# Tuning a nanobody against a Sphingomonadales urease

Target, urease from Sphingomonadales (possibly a single domain): MIVTALTLLFAAQAAALGEDYPPCDQEKADQGIQSAMNICAYNDYRKADADLNATWKKAAANAKAIDADADTSQFAELLASQRAWLAYRDAQCELETNRYLGGSIMPLVRANCLESMTEKRTAELNKYLEFPN

Starting nanobody, numbered sequentially along the chain: QVQLQESGGGVVGPGGSLRLACAFSGRTSSRLFIAWFRQTPGEERDFVAAIFWIGGSASYGDFVEGRFTITRDNAKNTVNLQMNFLKPEDTADYYCAALEFIKGRPLTFYWGQGTQVTVSS

All structures and binding effects described here are computed, not measured.

## 1. Gly55Phe

Gly55Phe, in CDR2, underperforms the starting design in silico. The glycine only grazes target Gln31 and Gly32, and the variant cannot be placed reliably on the target. A bulky ring may not fit here, or the loop may need glycine's flexibility. The starting design remains the baseline.

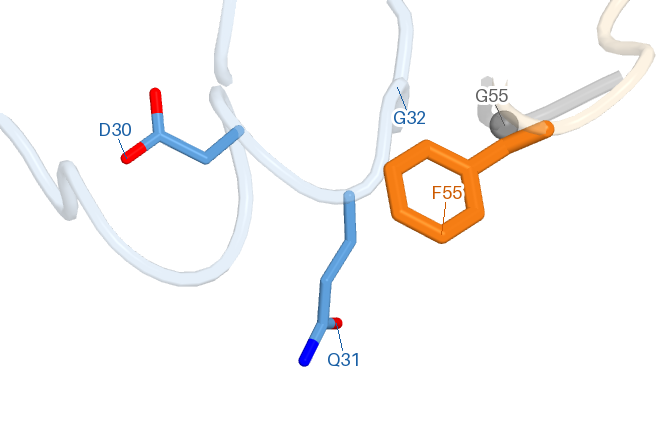
Gly55Phe near target Asp30, Gln31 and Gly32, with the old residue in gray, the new one in orange and target residues in blue. Throughout, dashed lines are the polar contacts of just the one model drawn; the text counts only contacts that most of the models share.

## 2. Ile54Arg

Predicted affinity increases with Ile54Arg in CDR2, and the mutation enters the baseline. Both side chains merely brush target Asp30, so direct contacts do not explain the gain. Longer-range attraction between the positive arginine and the negative aspartate is one possibility.

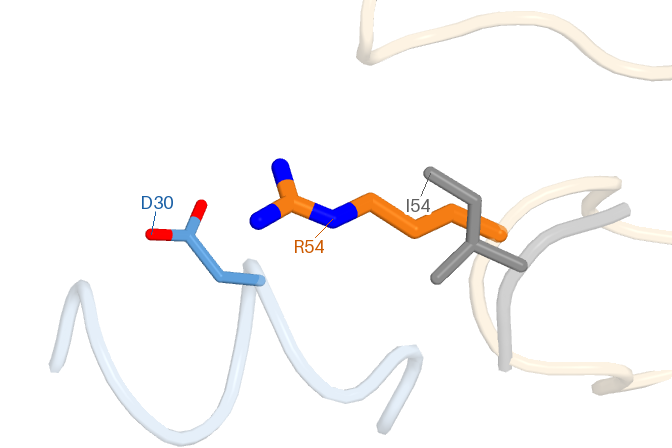
Ile54Arg beside target Asp30.

## 3. Ser59Asn

With Ser59Asn in CDR2, the modelled interface improves, and this variant becomes the baseline. Serine hydrogen-bonds to the backbone of target Ser104 and Ile105 and rests against Ile105. Asparagine gives up those bonds but lies along Gly103, Ser104 and Ile105, suggesting that a broader fit more than repays the loss.

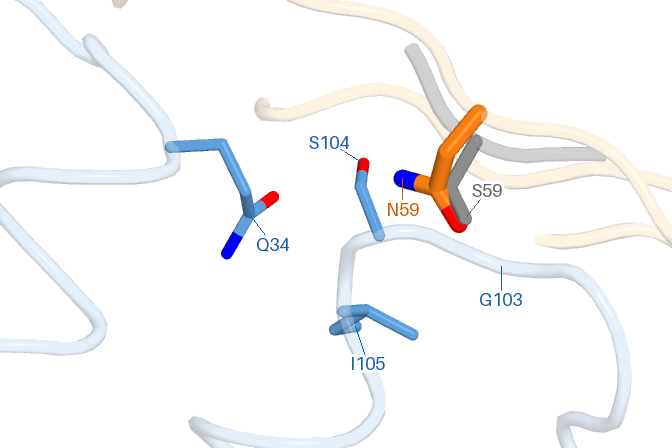
Ser59Asn with target Gln34, Gly103, Ser104 and Ile105.

## 4. Arg31Gln

Arg31Gln, in CDR1, leaves predicted affinity about the same and is not kept. Arginine skims target Gln26, Ala29 and Asp30, whereas glutamine skims Met37 and Leu108. One set of marginal contacts replaces another, and the positive charge appears dispensable.

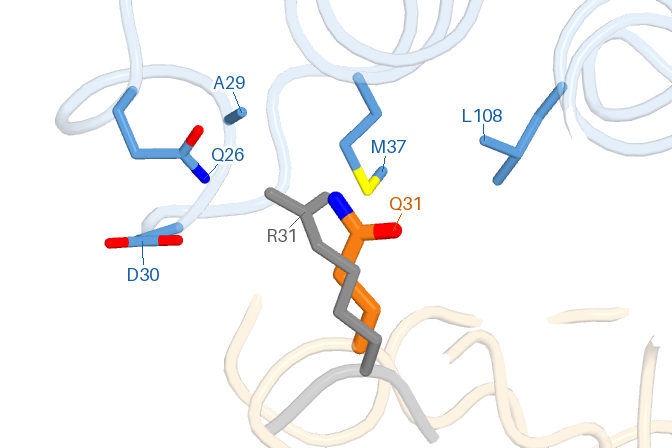
Arg31Gln among target Gln26, Ala29, Asp30, Met37 and Leu108.

## 5. Lys103Phe

Predicted affinity is lower for Lys103Phe in CDR3, so lysine stays. It lies against target Asp44 and forms a salt bridge with it. Phenylalanine touches both Asp44 and Glu115 but cannot pair with either charge, which probably makes it a poor partner for this acidic patch.

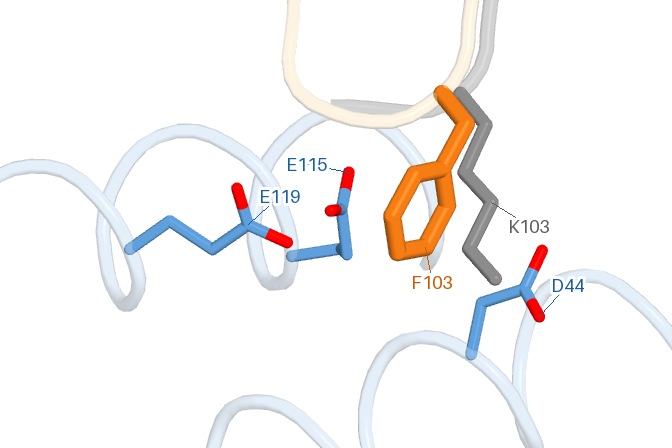
Lys103Phe with target Asp44, Glu115 and Glu119.

## 6. Leu99Arg

The modelled interface deteriorates sharply with Leu99Arg in CDR3. Leucine sits against target Tyr100, while the arginine variant yields no dependable binding arrangement. A likely cause is the cost of forcing a long, charged side chain into a hydrophobic contact. The baseline keeps leucine.

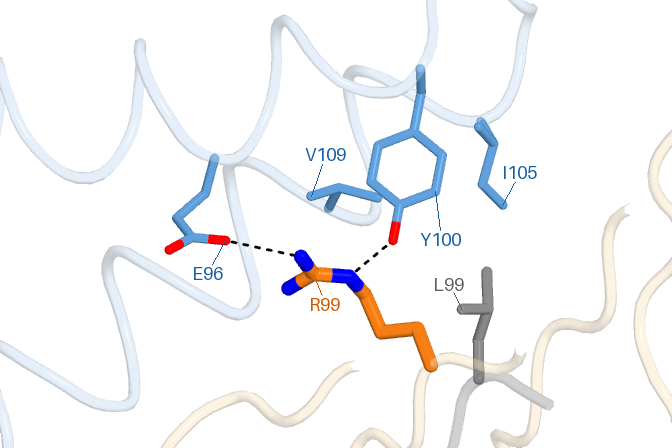
Leu99Arg with target Glu96, Tyr100, Ile105 and Val109.

## 7. Phe109His

Phe109His, in CDR3, outperforms the baseline in silico and is carried forward with Arg54 and Asn59. Phenylalanine makes a nonpolar contact with target Tyr100, whereas histidine hydrogen-bonds to it. Tyrosine offers a hydroxyl as well as a ring, and a smaller, polar partner seems to suit it from this position.

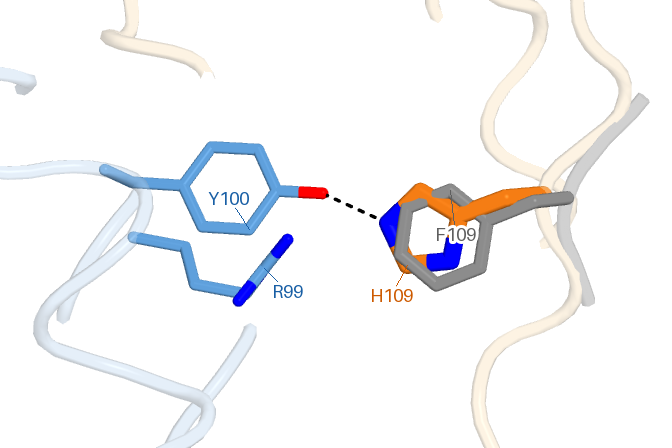
Phe109His beside target Arg99 and Tyr100.

## 8. Phe52Ile

Predicted affinity decreases with Phe52Ile in CDR2, and the mutation is dropped. Phenylalanine covers target Gly32 and Met37, while isoleucine reaches both and adds Gln34. A flat ring may match this surface better than a branched chain, even one that touches more residues.

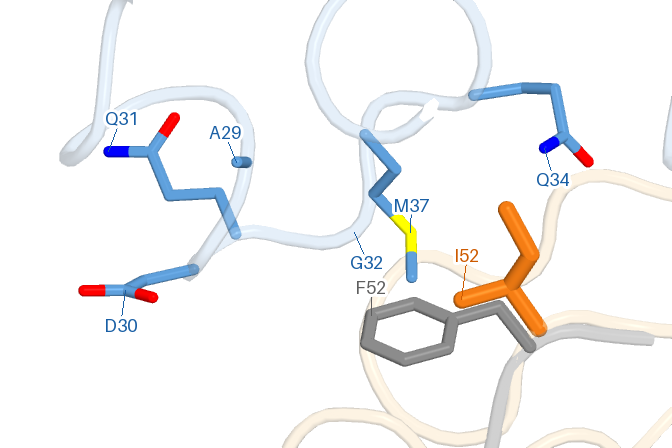
Phe52Ile with nearby target residues, including Gly32, Gln34 and Met37.

## 9. Ser57Trp

In silico, the CDR2 variant Ser57Trp underperforms the baseline, which retains serine. The serine hydrogen-bonds to the backbone of target Gly32. Tryptophan instead leans on Gly32 and Ile33, and its added surface apparently fails to make up for that bond.

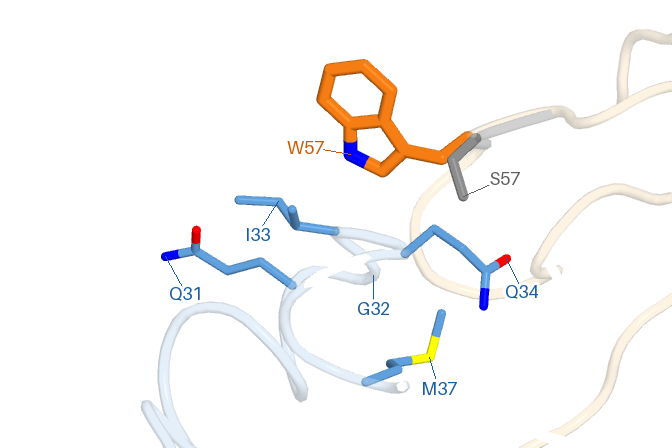
Ser57Trp with target Gln31, Gly32, Ile33, Gln34 and Met37.

## 10. Arg105Lys

The modelled interface is essentially unchanged by Arg105Lys in CDR3, so arginine remains. Either residue hydrogen-bonds to target Asn112 through its own backbone, which plausibly explains why exchanging the two positive side chains matters little.

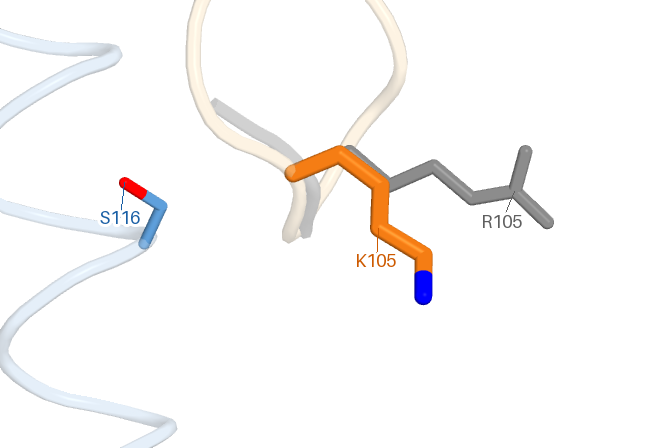
Arg105Lys near target Ser116.

## 11. Asn59His

Asn59His, in CDR2, lowers predicted affinity, and the baseline holds. Histidine hydrogen-bonds to target Gln34 and Ser104 and presses against Gln34, but loses asparagine's fit along Gly103 to Ile105. Serine and histidine both make hydrogen bonds here and both trail asparagine, so that fit seems to matter more.

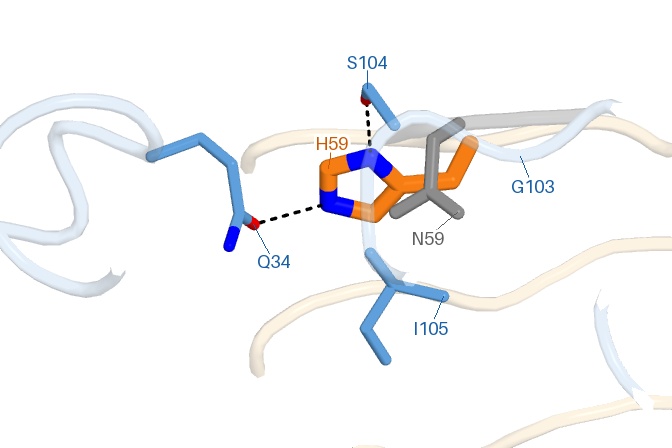
Asn59His with target Gln34, Gly103, Ser104 and Ile105.

## 12. Leu107Ile

With Leu107Ile in CDR3, the modelled interface deteriorates, so leucine is retained. Leucine spans target Tyr100 and Val109, but isoleucine reaches only Val109. The two are equal in size and similarly hydrophobic, which points to the shifted branch and the lost tyrosine contact as the likely cause.

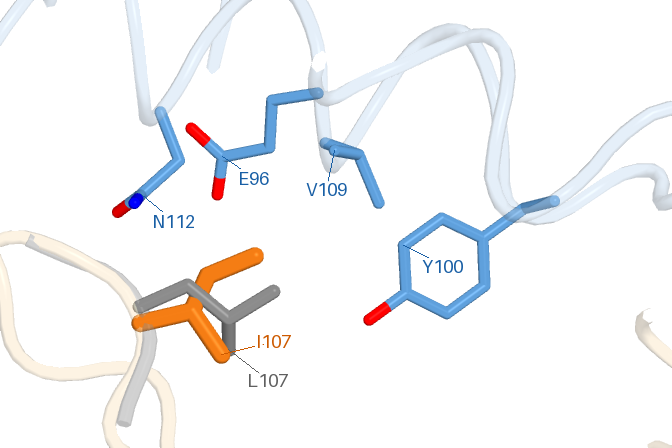
Leu107Ile with target Glu96, Tyr100, Val109 and Asn112.

## 13. Ala58Pro

Ala58Pro, in CDR2, performs on a par with the baseline in silico and is not adopted. Neither residue makes lasting contact with the target, and the nanobody appears to tolerate proline's backbone restriction without benefiting from it.

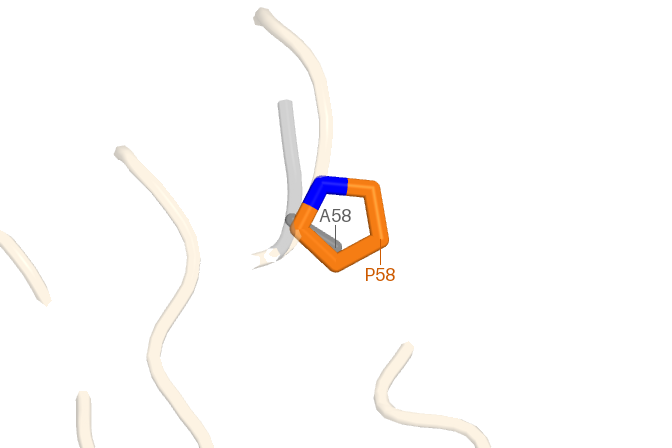
Ala58Pro, with no target residue close enough to be drawn.

## 14. Trp53Gly

Predicted affinity holds steady with Trp53Gly in CDR2, and the baseline keeps tryptophan. Neither residue engages the target consistently, which may be why removing so large a side chain has little effect.

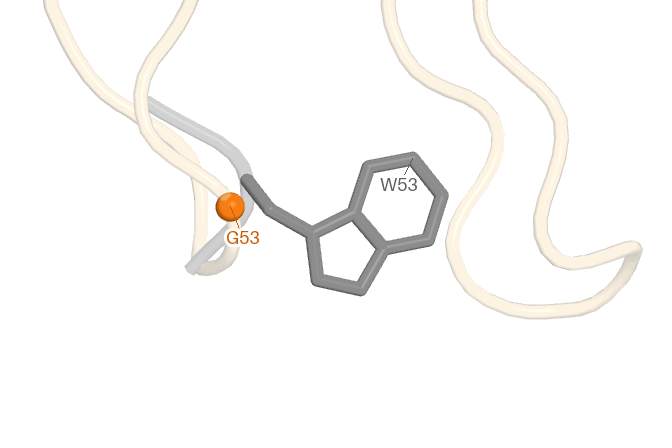
Trp53Gly, with no target residue near enough to appear.

## 15. Arg31Tyr

For Arg31Tyr in CDR1, predicted affinity is about level with the baseline, so arginine stays. In this baseline, arginine only brushes target Gln26 and Asp30. Tyrosine hydrogen-bonds to Gln26 and settles against Ala29 and Met37, so the contacts alone do not explain the lack of gain.

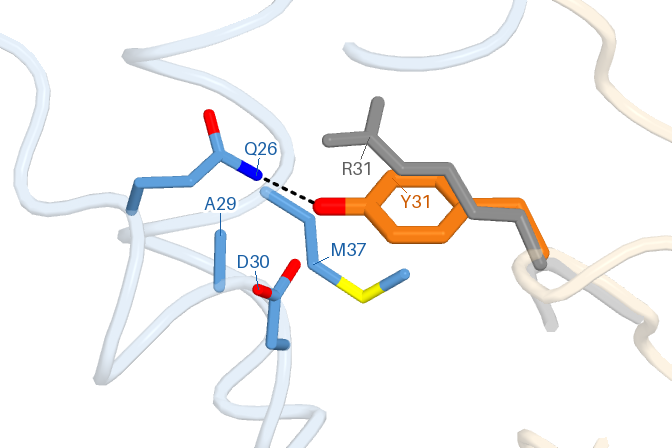
Arg31Tyr among target Gln26, Ala29, Asp30 and Met37.

## 16. Phe101Tyr

Phe101Tyr, in CDR3, underperforms by a wide margin in silico and is discarded. Phenylalanine nestles among target Ile105, Leu108, Val109 and Asn112, while tyrosine keeps only Leu108 and Asn112. The added hydroxyl is probably hard to accommodate in this largely nonpolar site and displaces the ring.

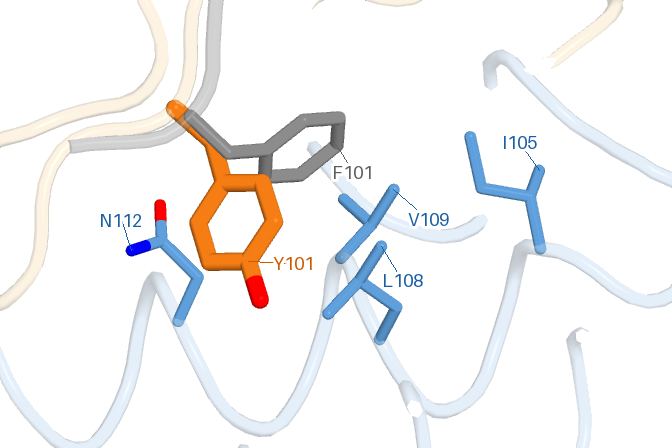
Phe101Tyr with target Ile105, Leu108, Val109 and Asn112.

## 17. Phe52Tyr

Phe52Tyr, in CDR2, makes no appreciable difference to predicted affinity and is not kept. Both rings cover target Gly32 and Met37. Together with the decline for isoleucine, this suggests a site that prefers an aromatic ring and has room for a hydroxyl.

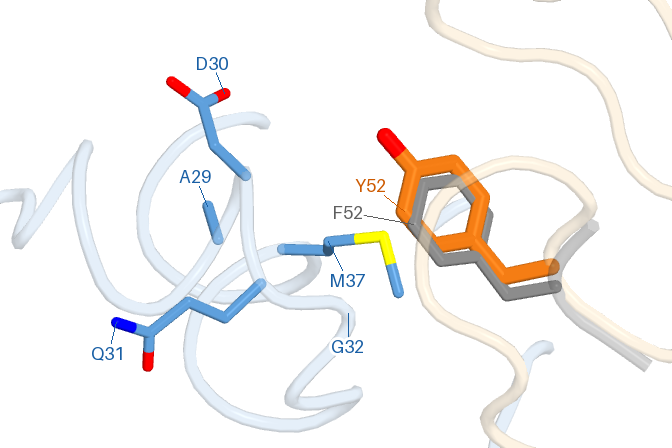
Phe52Tyr with nearby target residues, including Gly32 and Met37.

## The resulting design

The best design overall: QVQLQESGGGVVGPGGSLRLACAFSGRTSSRLFIAWFRQTPGEERDFVAAIFWRGGSANYGDFVEGRFTITRDNAKNTVNLQMNFLKPEDTADYYCAALEFIKGRPLTHYWGQGTQVTVSS

It carries Ile54Arg, Ser59Asn and Phe109His and far outperforms the starting nanobody in silico, although confidence in its predicted interface is only moderate. The model also shows a salt bridge between nanobody framework Glu44 and target Arg99, which cannot be credited to any one mutation.

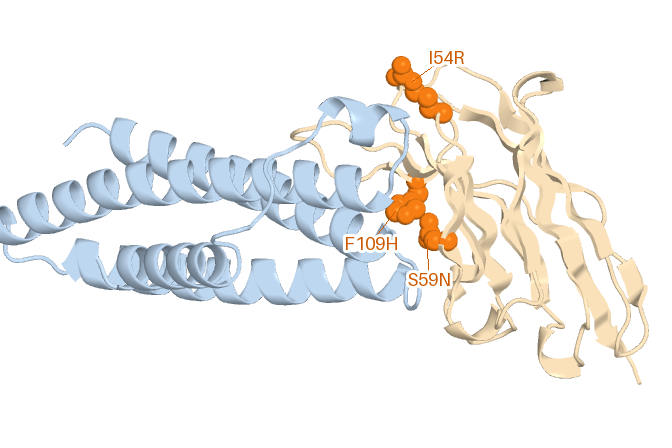
The final complex, with the target in pale blue, the nanobody in pale orange and the side chains of Arg54, Asn59 and His109 as orange spheres.

## What this target wants from a binder

The predictions favor closely fitted hydrophobic side chains over target Tyr100, Ile105, Leu108 and Val109. Nanobody Leu99, Phe101 and Leu107 supply them, alongside Phe33, Phe37 and Phe47, which are not varied here. Around this core, the preferred nanobody residues are a hydrogen-bonding histidine at 109 and a lysine at 103 that pairs with target Asp44.

In CDR2, the models favor an aromatic ring at 52, arginine at 54, a small hydrogen-bonding serine at 57 and asparagine at 59. Nanobody positions 31, 53, 58 and 105 tolerate the mutations tried, without gain.

The predictions argue most strongly against arginine at nanobody position 99 and an added hydroxyl at 101. They also disfavor bulky rings at 55 and 57, isoleucine at 52 and 107, histidine at 59, and trading the charge at 103 for a nonpolar ring.